# Designing a minibinder against a gamma-glutamylcyclotransferase AIG2-like protein

Our target is a gamma-glutamylcyclotransferase AIG2-like domain-containing protein from Cyanophyceae.

Target sequence: MPQQSSPAPLSVFVYGTLQPGQHYYQVLNLEPWLVAAVPAQVPGRVYALPAGYPALTEEEGWVRGVLLQLRSPDLLDRLDDLEGYAPNRDRSLNLYQRCWEPVYDLQQQPLGEAWLYRMAIAEVTRQGGIAVADGYWSAAIQAELWGQSL

Starting binder: SYSAEERDFLEQAERRIEKIEELIERYSGDDEDYLFELLDRFSDLYSLFREFFRENPDALENPEIRKLYRAVAVMI

Backbone model:
Amino acid sequence: MPQQSSPAPLSVFVYGTLQPGQHYYQVLNLEPWLVAAVPAQVPGRVYALPAGYPALTEEEGWVRGVLLQLRSPDLLDRLDDLEGYAPNRDRSLNLYQRCWEPVYDLQQQPLGEAWLYRMAIAEVTRQGGIAVADGYWSAAIQAELWGQSL
Amino acid sequence: SYSAEERDFLEQAERRIEKIEELIERYSGDDEDYLFELLDRFSDLYSLFREFFRENPDALENPEIRKLYRAVAVMI
């Protein structure tokens, strides 16, 4: 049997505040834990939710984000536990589904598979999410769409 | 002034934010136990917010709560 290095890093596609250059990525100081961070996209549509964070649906289109390879596989449990990151007026909680899905580069060529979090279209509609027209969410776009409306 | 429930929430939130800021100031960036503690404290803070807003759906009408909510949502 071939002897290879330890378990593969944790592969996560991020499209919100954990993207490199977004605030939460820097606050958590994830850089020492990165094996790789690659610009990427996945099929779907991204919305800006009133609670201050994005949601990715299974709809036609492309959502731009970053494929992260993280050297600490135990981070996945903590990412799951960050539910309630942005409070909801009515309902909260486990509104996302964690999925293992193909991820693509910006020329739509396969990059492999990664964990990502999707929200059902019905739940995005119930919350009144606003579609991000070009499929690329940022804190600036979030603020523009939802700024003082709250 | 605001209700006793709103005052209690603001106090609890402030204490959790102060602890998070303390951890961030002391963190050197390469300690997995520290990263996990920081994530756990963020999760605890967000649970406090989720619980409060579930019980108080009009709370964002209070400008102090709105200001805190924005600060936590982006941590700026």
């Amino acid at each position: 049997m071939p002897q290879q290095s330890s378990p593969a890093p944790l592969s996560v596609f991020v499209y919100g505040t954990l993207q490199p250059g977004q605030h939460y990525y820097q606050v958590l100081n994830l850089e020492p834990w990165l094996v790789a961070a690659v610009p990427a996209q996945v099929p779907g549509r991204v919305y800006a939710l009133p609670a201050g964070y994005p949601a990715l649906t299974e709809e036609e289109g492309w959502v731009r984000g970053v494929l992260l390879q993280l050297r600490s596989p135990d981070l996945l449990d903590r990412l799951d536990d960050l539910e309630g990151y942005a409070p909801n007026r009515d309902r909260s909680l486990n509104l996302y589904q964690r999925c293992w899905e193909p991820v693509y580069d910006l020329q739509q060529q396969p990059l492999g598979e990664a964990w990502l979090y999707r929200m059902a279209i019905a739940e995005v509609t119930r919350q009144g999410g606003i579609a991000v027209a070009d499929g690329y969410w940022s804190a600036a776009i979030q603020a523009e769409l939802w700024g003082q409306s709250l | 002034s605001y209700s006793a429930e709103e005052r209690d929430f603001l106090e609890q939130a402030e204490r959790r934010i102060e602890k998070i800021e303390e951890l961030i100031e002391r963190y050197s960036g390469d300690d997995e136990d520290y990263l996990f503690e920081l994530l756990d404290r963020f999760s605890d803070l967000y649970s406090l917010f989720r619980e409060f807003f579930r019980e108080n759906p009009d709370a964002l009408e209070n400008p102090e709560i709105r200001k805190l909510y924005r600060a936590v949502a982006v941590m700026i």

Every structure and outcome here is a computed prediction, untested by experiment.

## Round 1: F42Y

We begin with F42Y in the binder, and predicted binding is unchanged. F42, on the second helix, rests against the target's Y24 and V27. Tyrosine keeps both contacts and reaches L28 too, while binder R70 loses touch with target Q148. The site seems to accept either ring. Our parent sequence, the best design so far, stays as it is.

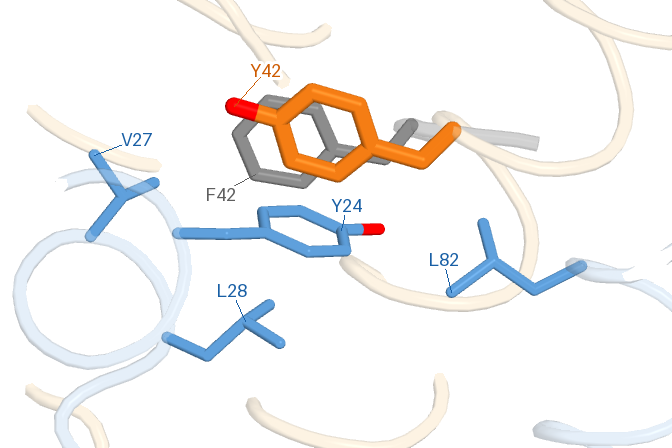
F42Y beside target Y24, V27 and L28, with the old side chain in gray, the new one in orange and target residues in blue. The close-ups each come from a single predicted structure, whose polar contacts are dashed; only those that persist from model to model count as bonds in the text.

## Round 2: F42V

At the same position, F42V scores below the parent sequence, and the model cannot place the binder with confidence. Valine is hydrophobic but short, and probably cannot cover the target's Y24 and V27 as the two aromatic rings do. We keep phenylalanine.

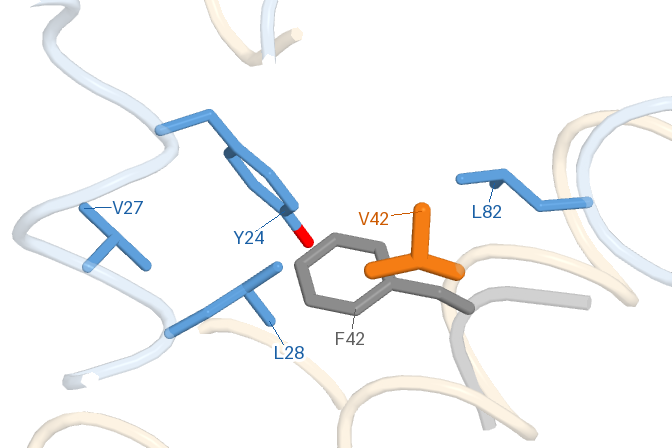
F42V with target Y24, V27, L28 and L82.

## Round 3: L35Q, F49K and A73E

With L35Q, F49K and A73E, the binder is predicted to bind more weakly, and its placement is uncertain. L35, on the second helix, normally nestles among the target's L28, L30, W33 and L75, an oily setting for a polar glutamine. Binder F49 and A73 have no consistent target contacts to lose. That makes L35Q a suspect, but the substitutions come together, and all are discarded.

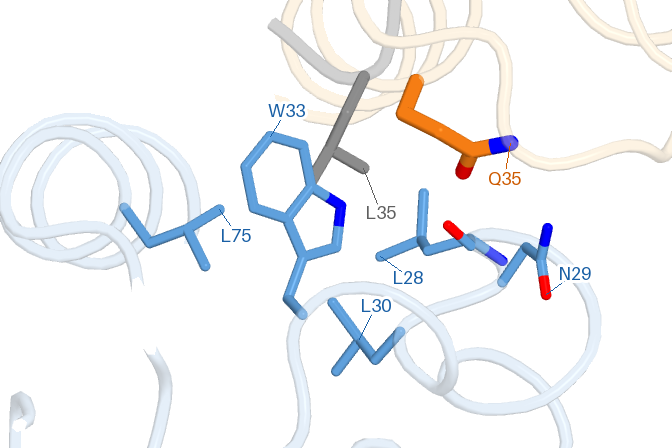
L35Q among target L28, L30, W33 and L75.

## Round 4: S43K

S43K underperforms in silico and leaves no reliable model of the complex. The binder's S43, midway along the second helix, sits against target D81. You might expect lysine to pair well with aspartate, but the long side chain may lack room, or be repelled by the target's nearby R78. Serine stays.

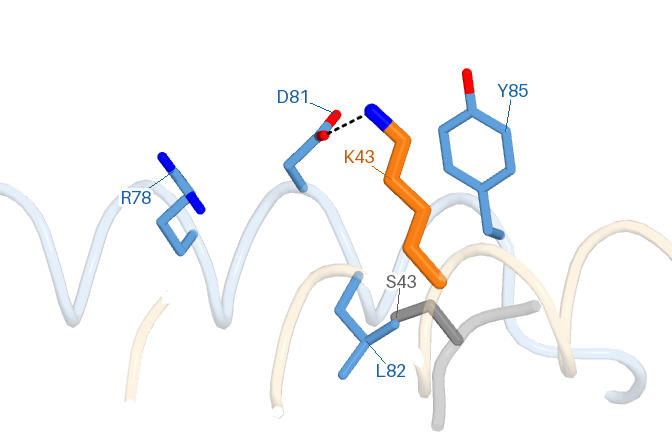
S43K near target R78, D81 and L82.

## Round 5: E32P, Y46W and R54M

Combining E32P, Y46W and R54M reduces predicted binding, with no dependable docking arrangement. All three lie on the binder's second helix. E32 contacts target W33 and hydrogen-bonds to S72, Y46 leans on target L82, and R54 only grazes target S92. Proline cannot make that side-chain hydrogen bond, and tryptophan may crowd its site. We cannot separate the effects, and keep none of the three.

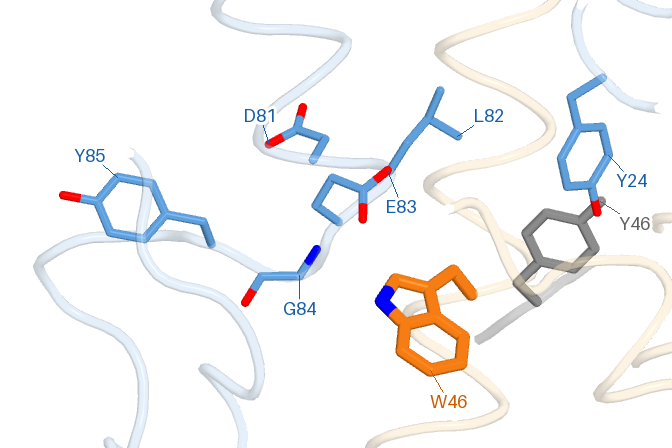
Y46W with target Y24, D81, L82 and G84.

## Round 6: I24A, E32Q and L60W

The set I24A, E32Q and L60W scores about level with the parent sequence. Alanine on the first helix gives up most of I24's contact with target V27. Q32 preserves the contact with target W33 and the hydrogen bond to S72, suggesting that the charge is dispensable. Loop position 60 stays clear of the target.

Meanwhile, binder Y27 reaches target L28, and the backbone of binder G29 bonds to target W33. Gains may offset losses, and the set is not adopted.

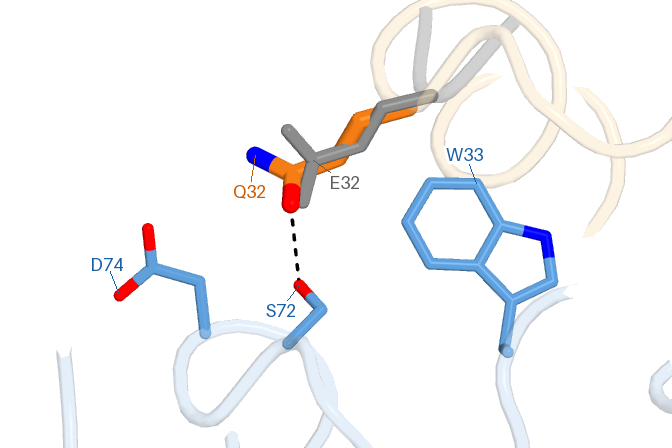
E32Q beside target W33, S72 and D74.

## Round 7: P57F

P57F makes no appreciable difference to predicted binding. The proline, in a binder loop, has no lasting contact with the target, and phenylalanine merely brushes target P50. A large hydrophobic ring presumably earns little with so little surface to cover. Proline remains.

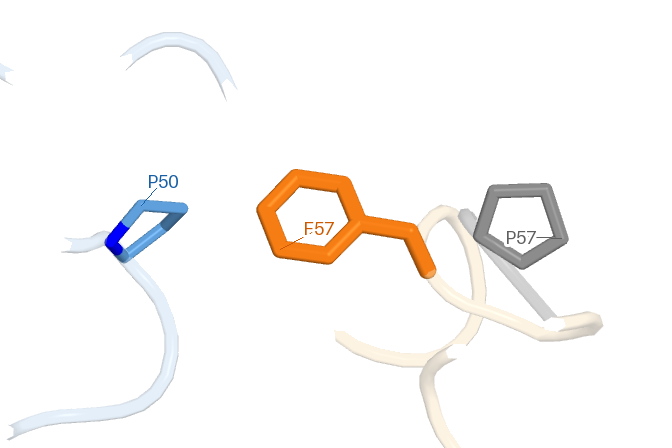
P57F near target P50, with the old binder laid onto the new pose.

## Round 8: I76N

At the binder's C terminus, I76N is predicted to bind more tightly. The isoleucine only skims target H23. With asparagine, the binder shifts position and the backbone of residue 76 hydrogen-bonds to target T17. Binder M75 now lies against target Y24, while binder L35 loses target L30.

Since the new bond comes from the backbone, the benefit may be indirect, with a polar end letting the tail settle differently. I76N enters the parent sequence.

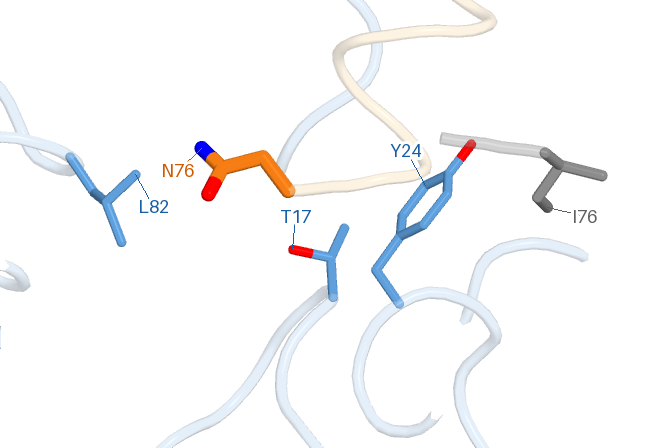
I76N with target T17, Y24 and L82, with the old binder laid onto the new pose.

## Round 9: L35M, L38F and L60V

L35M, L38F and L60V together score below the new parent sequence. On the second helix, M35 keeps the target's W33 and L75 and adds L28, while F38 keeps L28 and adds V27. Position 60 still makes no regular contact. Binder Y27 and Y34 also pick up hydrogen bonds, to target N29 and the V27 backbone respectively.

However, binder E32 loses its bond to target S72, and binder S43 leaves target D81. The new side chains may nudge the helix out of place, so extra contacts need not mean a better fit. We drop all three.

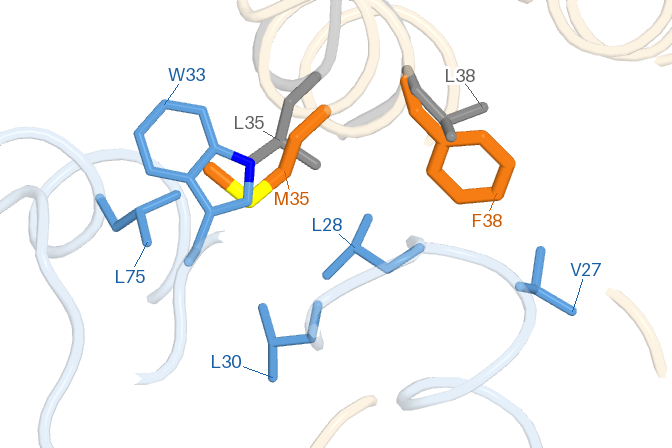
L35M and L38F against target V27, L28, W33 and L75.

## Round 10: D30L

Predicted binding holds steady with D30L. In the loop before the binder's second helix, the aspartate lightly touches target W33, whereas leucine settles against target P32. This small hydrophobic contact at the rim apparently adds little, and we retain D30.

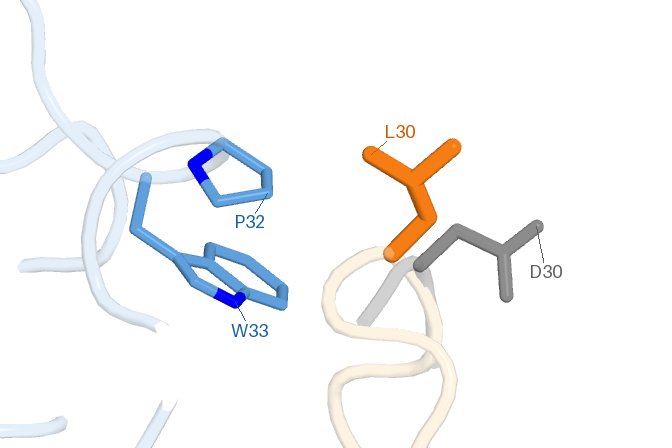
D30L beside target P32 and W33.

## Round 11: S43N, A73E and V74A

S43N, A73E and V74A make the design far less likely to bind, by the model, which finds no convincing placement. In the parent sequence, S43 meets target D81, A73 in the tail now rests on target Y53, and V74 grazes target T17 and Y24. Asparagine and glutamate could crowd sites held by small residues, and glutamate brings a charge to an aromatic surface. No single cause is isolated, and the set is rejected.

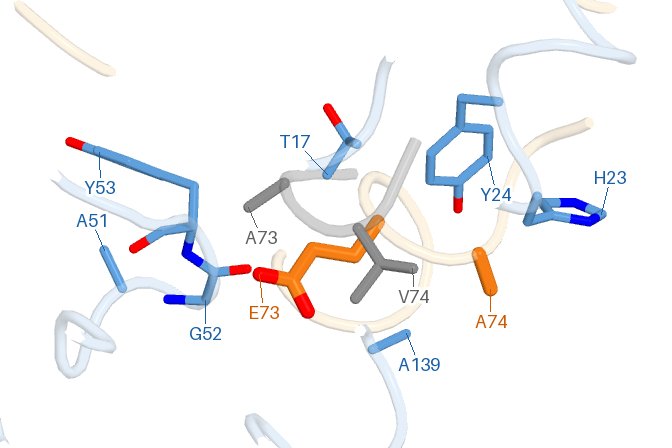
A73E and V74A near target T17, Y24 and Y53, with the variant laid onto the earlier design's pose.

## Round 12: F36W, L60V and N76Y

A design carrying F36W, L60V and N76Y scores far below the parent sequence, and its position on the target is unresolved. Binder F36, on the second helix, fits against target D74, L75 and R78, while N76 holds target T17 through its backbone. L60 has no regular partner. Either larger ring could disturb an established fit, though we cannot tell which matters. None goes forward.

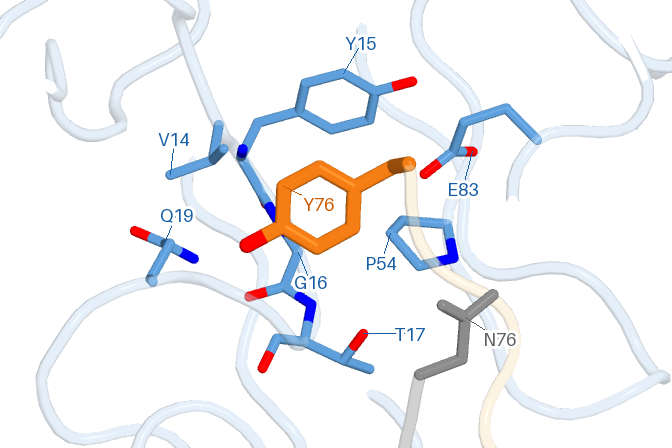
N76Y near target Y15, G16, T17 and P54, with the variant laid onto the earlier design's pose.

## Round 13: V72H

V72H outperforms the parent sequence in silico. At the start of the binder's tail, valine and histidine both make only glancing contact with target Y24. The one gain is elsewhere, between binder R70 and target A51. Histidine may alter how the tail leaves the third helix, but the contacts do not really explain the result. We carry V72H forward.

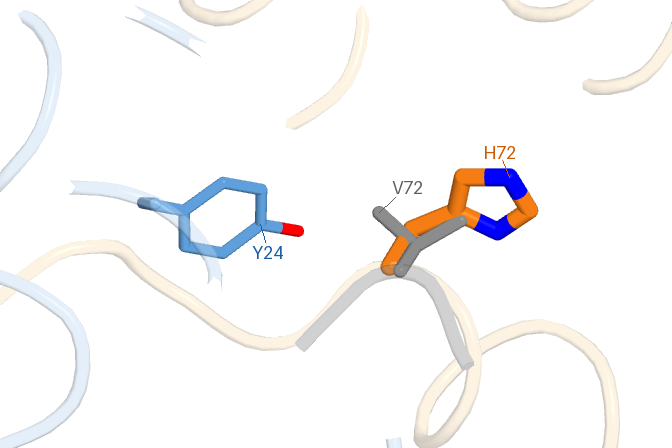
V72H next to target Y24.

## Round 14: Y34F

Y34F leaves predicted binding where it was. Neither ring at this spot on the binder's second helix engages the target consistently, so the hydroxyl seems to have no job at the interface. The parent sequence keeps tyrosine.

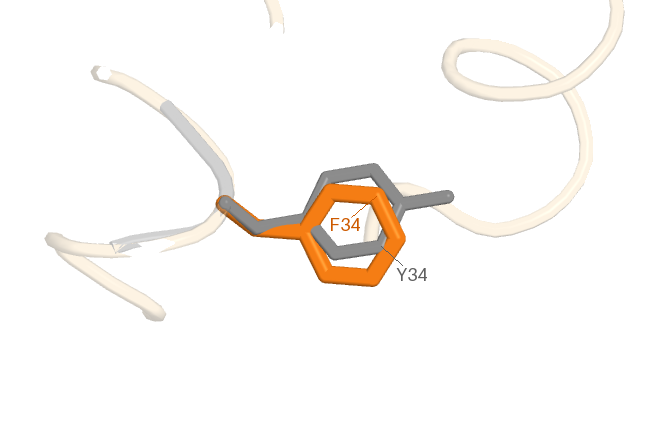
Y34F, with no target residue close enough to be drawn.

## Round 15: Y34F, F42Y and Y69Q

Predicted binding improves with Y34F, F42Y and Y69Q together. F34 stays off the target, and Y42 lies against target Y24 as phenylalanine did. On the third helix, Q69 keeps tyrosine's contact with target A51 and adds a hydrogen bond to its backbone, a natural role for an amide. Binder Y46 also gains a hydrogen bond to target Y24, and binder R70 reaches target W146.

The first two substitutions were each neutral alone, which points toward Y69Q. But F42Y was tried on an earlier parent sequence and Y69Q never alone, so the credit stays shared. All three are carried forward.

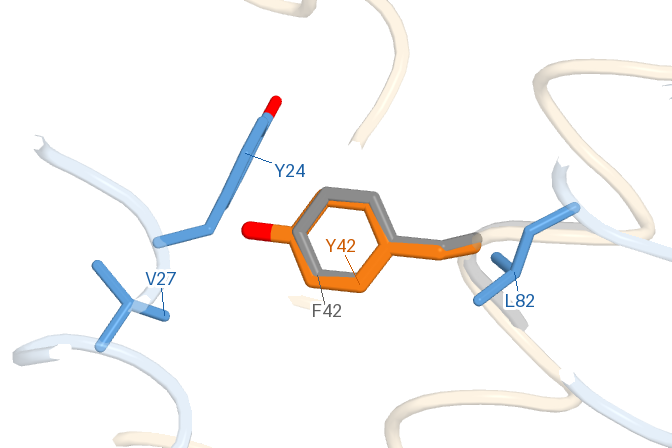
F42Y with target Y24, V27 and L82.

## Round 16: M75Y

With M75Y, predicted binding is greatly reduced. M75, in the binder's tail, tucks among the target's L18, Y24, L28 and L82. Tyrosine keeps only L82 of these, lying instead by Y53, E83, L95 and Y96, with its backbone bonded to T17.

Despite some gains along the binder, its Y46 loses the bond to target Y24, and its R70 loses target W146. The hydrophobic pocket seems to suit a flexible, nonpolar chain better than a rigid ring with a polar tip. Methionine stays.

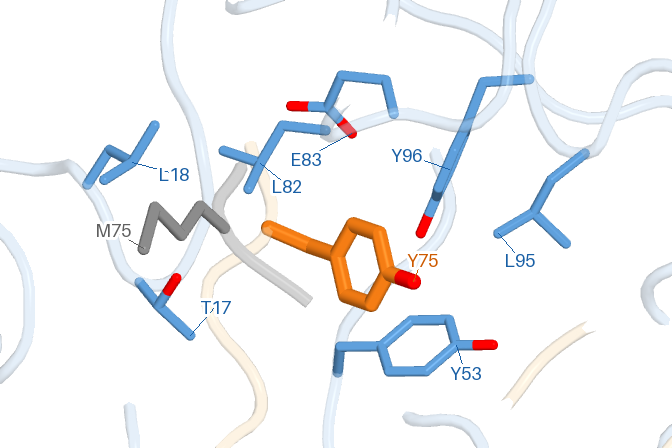
M75Y with target T17, L18, Y53, L82 and Y96.

## Round 17: A71I

A71I is predicted to bind much more weakly. The alanine, at the end of the binder's third helix, lightly touches target Y24, S149 and L150. I71 makes a backbone hydrogen bond to target Y24, and binder Y42 and N76 gain contacts with target V27 and Y15 respectively.

But binder R70 loses target S149 and its bond to the P50 backbone, and binder R50 leaves target G84. Isoleucine branches close to the backbone, which may distort this helix end. We keep alanine.

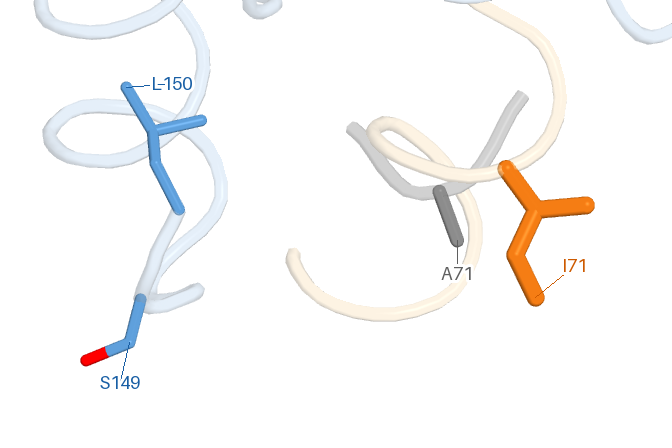
A71I near target S149 and L150.

## Round 18: A71E

A71E, at the same site, scores about the same as the parent sequence. Glutamate just brushes target Y24. The tail trades contacts: binder V74 and N76 lose their backbone bonds to target T17, and N76 gives up its bond to target P54 while gaining Y15 and E83.

So length alone does not explain isoleucine's result. Glutamate's flexible, polar chain may simply be easier to accommodate. With no gain, A71 remains.

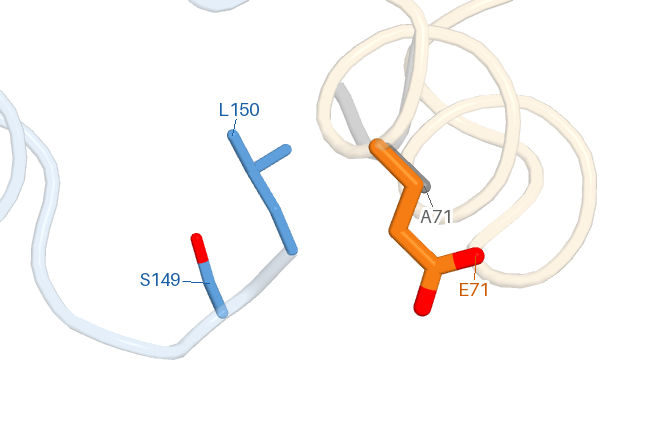
A71E near target S149 and L150.

## Round 19: S43G, A73V and M75K

S43G, A73V and M75K strongly underperform in silico. G43 loses target D81 and only skims L82. V73 retains target Y53 but loses alanine's contacts with G52 and L150 and its backbone bond to Y24. K75 leaves the hydrophobic pocket for target Y53, E83 and Y96, much as tyrosine did, and hydrogen-bonds to T17 and the L82 backbone.

Binder L35 and Y42 gain hydrophobic contacts, but binder Y46 loses both target Y24 and L82. The vacated pocket is a plausible cause, though any of the three may contribute. We keep none.

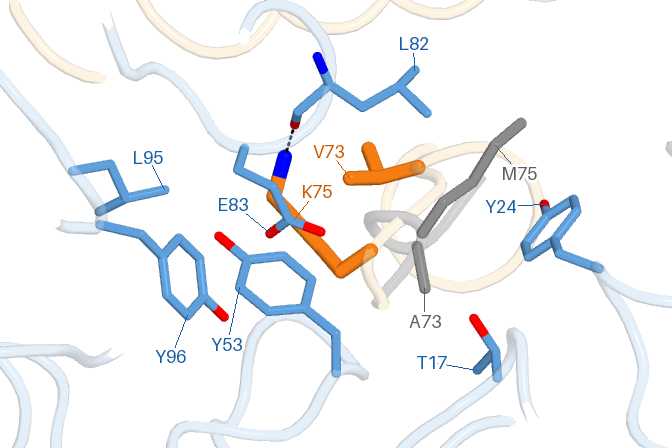
M75K and A73V with target T17, Y24, Y53, L82 and E83.

## What this target wants

The best design comes from round 15 and carries Y34F, F42Y, Y69Q, V72H and I76N. It scores far above the starting binder, and its interface is predicted with confidence.

Final binder: SYSAEERDFLEQAERRIEKIEELIERYSGDDEDFLFELLDRYSDLYSLFREFFRENPDALENPEIRKLQRAHAVMN

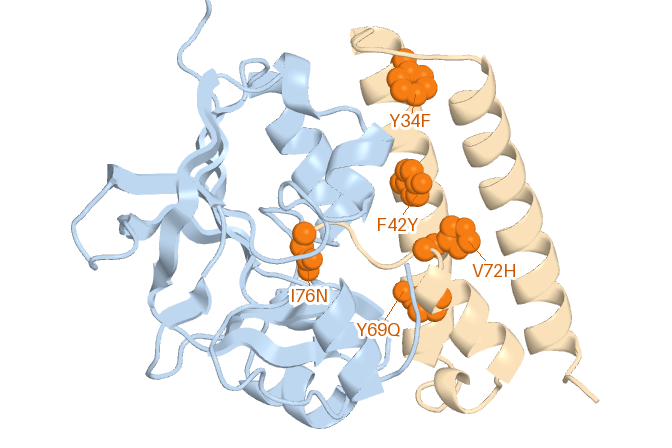
The final complex, with the target in pale blue, the binder in pale orange and side chains that differ from the start as orange spheres.

Along the binder's second helix, the predictions favor a hydrophobic face: L35, F36, L38 and L39 cover the target's L28, W33, L75 and R78. Position 42 prefers an aromatic ring against target Y24, and binder Y46 bonds to that same tyrosine while touching target L82. Polar contacts flank this face: glutamate or glutamine at 32 bonds to target S72, binder D40 forms a salt bridge with target R78, and a small serine at 43 meets target D81.

At the C-terminal end, the favored design uses Q69 and R70 to hydrogen-bond to the target backbone at A51, P50 and W146. Histidine is preferred to valine at 72, for unclear reasons. A small A73 fits against target G52, Y53 and L150, and a flexible, nonpolar M75 sits among target L18, Y24, L28 and L82. The polar N76 finishes with hydrogen bonds to target Y15, G16, T17, P54 and Y96.

The predictions argue against valine at 42, lysine at 43, isoleucine at 71 and tyrosine at 75. Evidence against changing 35, 36 or 73 is weaker, since it comes only from combined substitutions. Extra hydrophobic groups at the rim, at 30 or 57, bring no predicted gain. Above all, the model favors keeping both the helix and the tail seated, and new contacts seldom make up for disturbing either.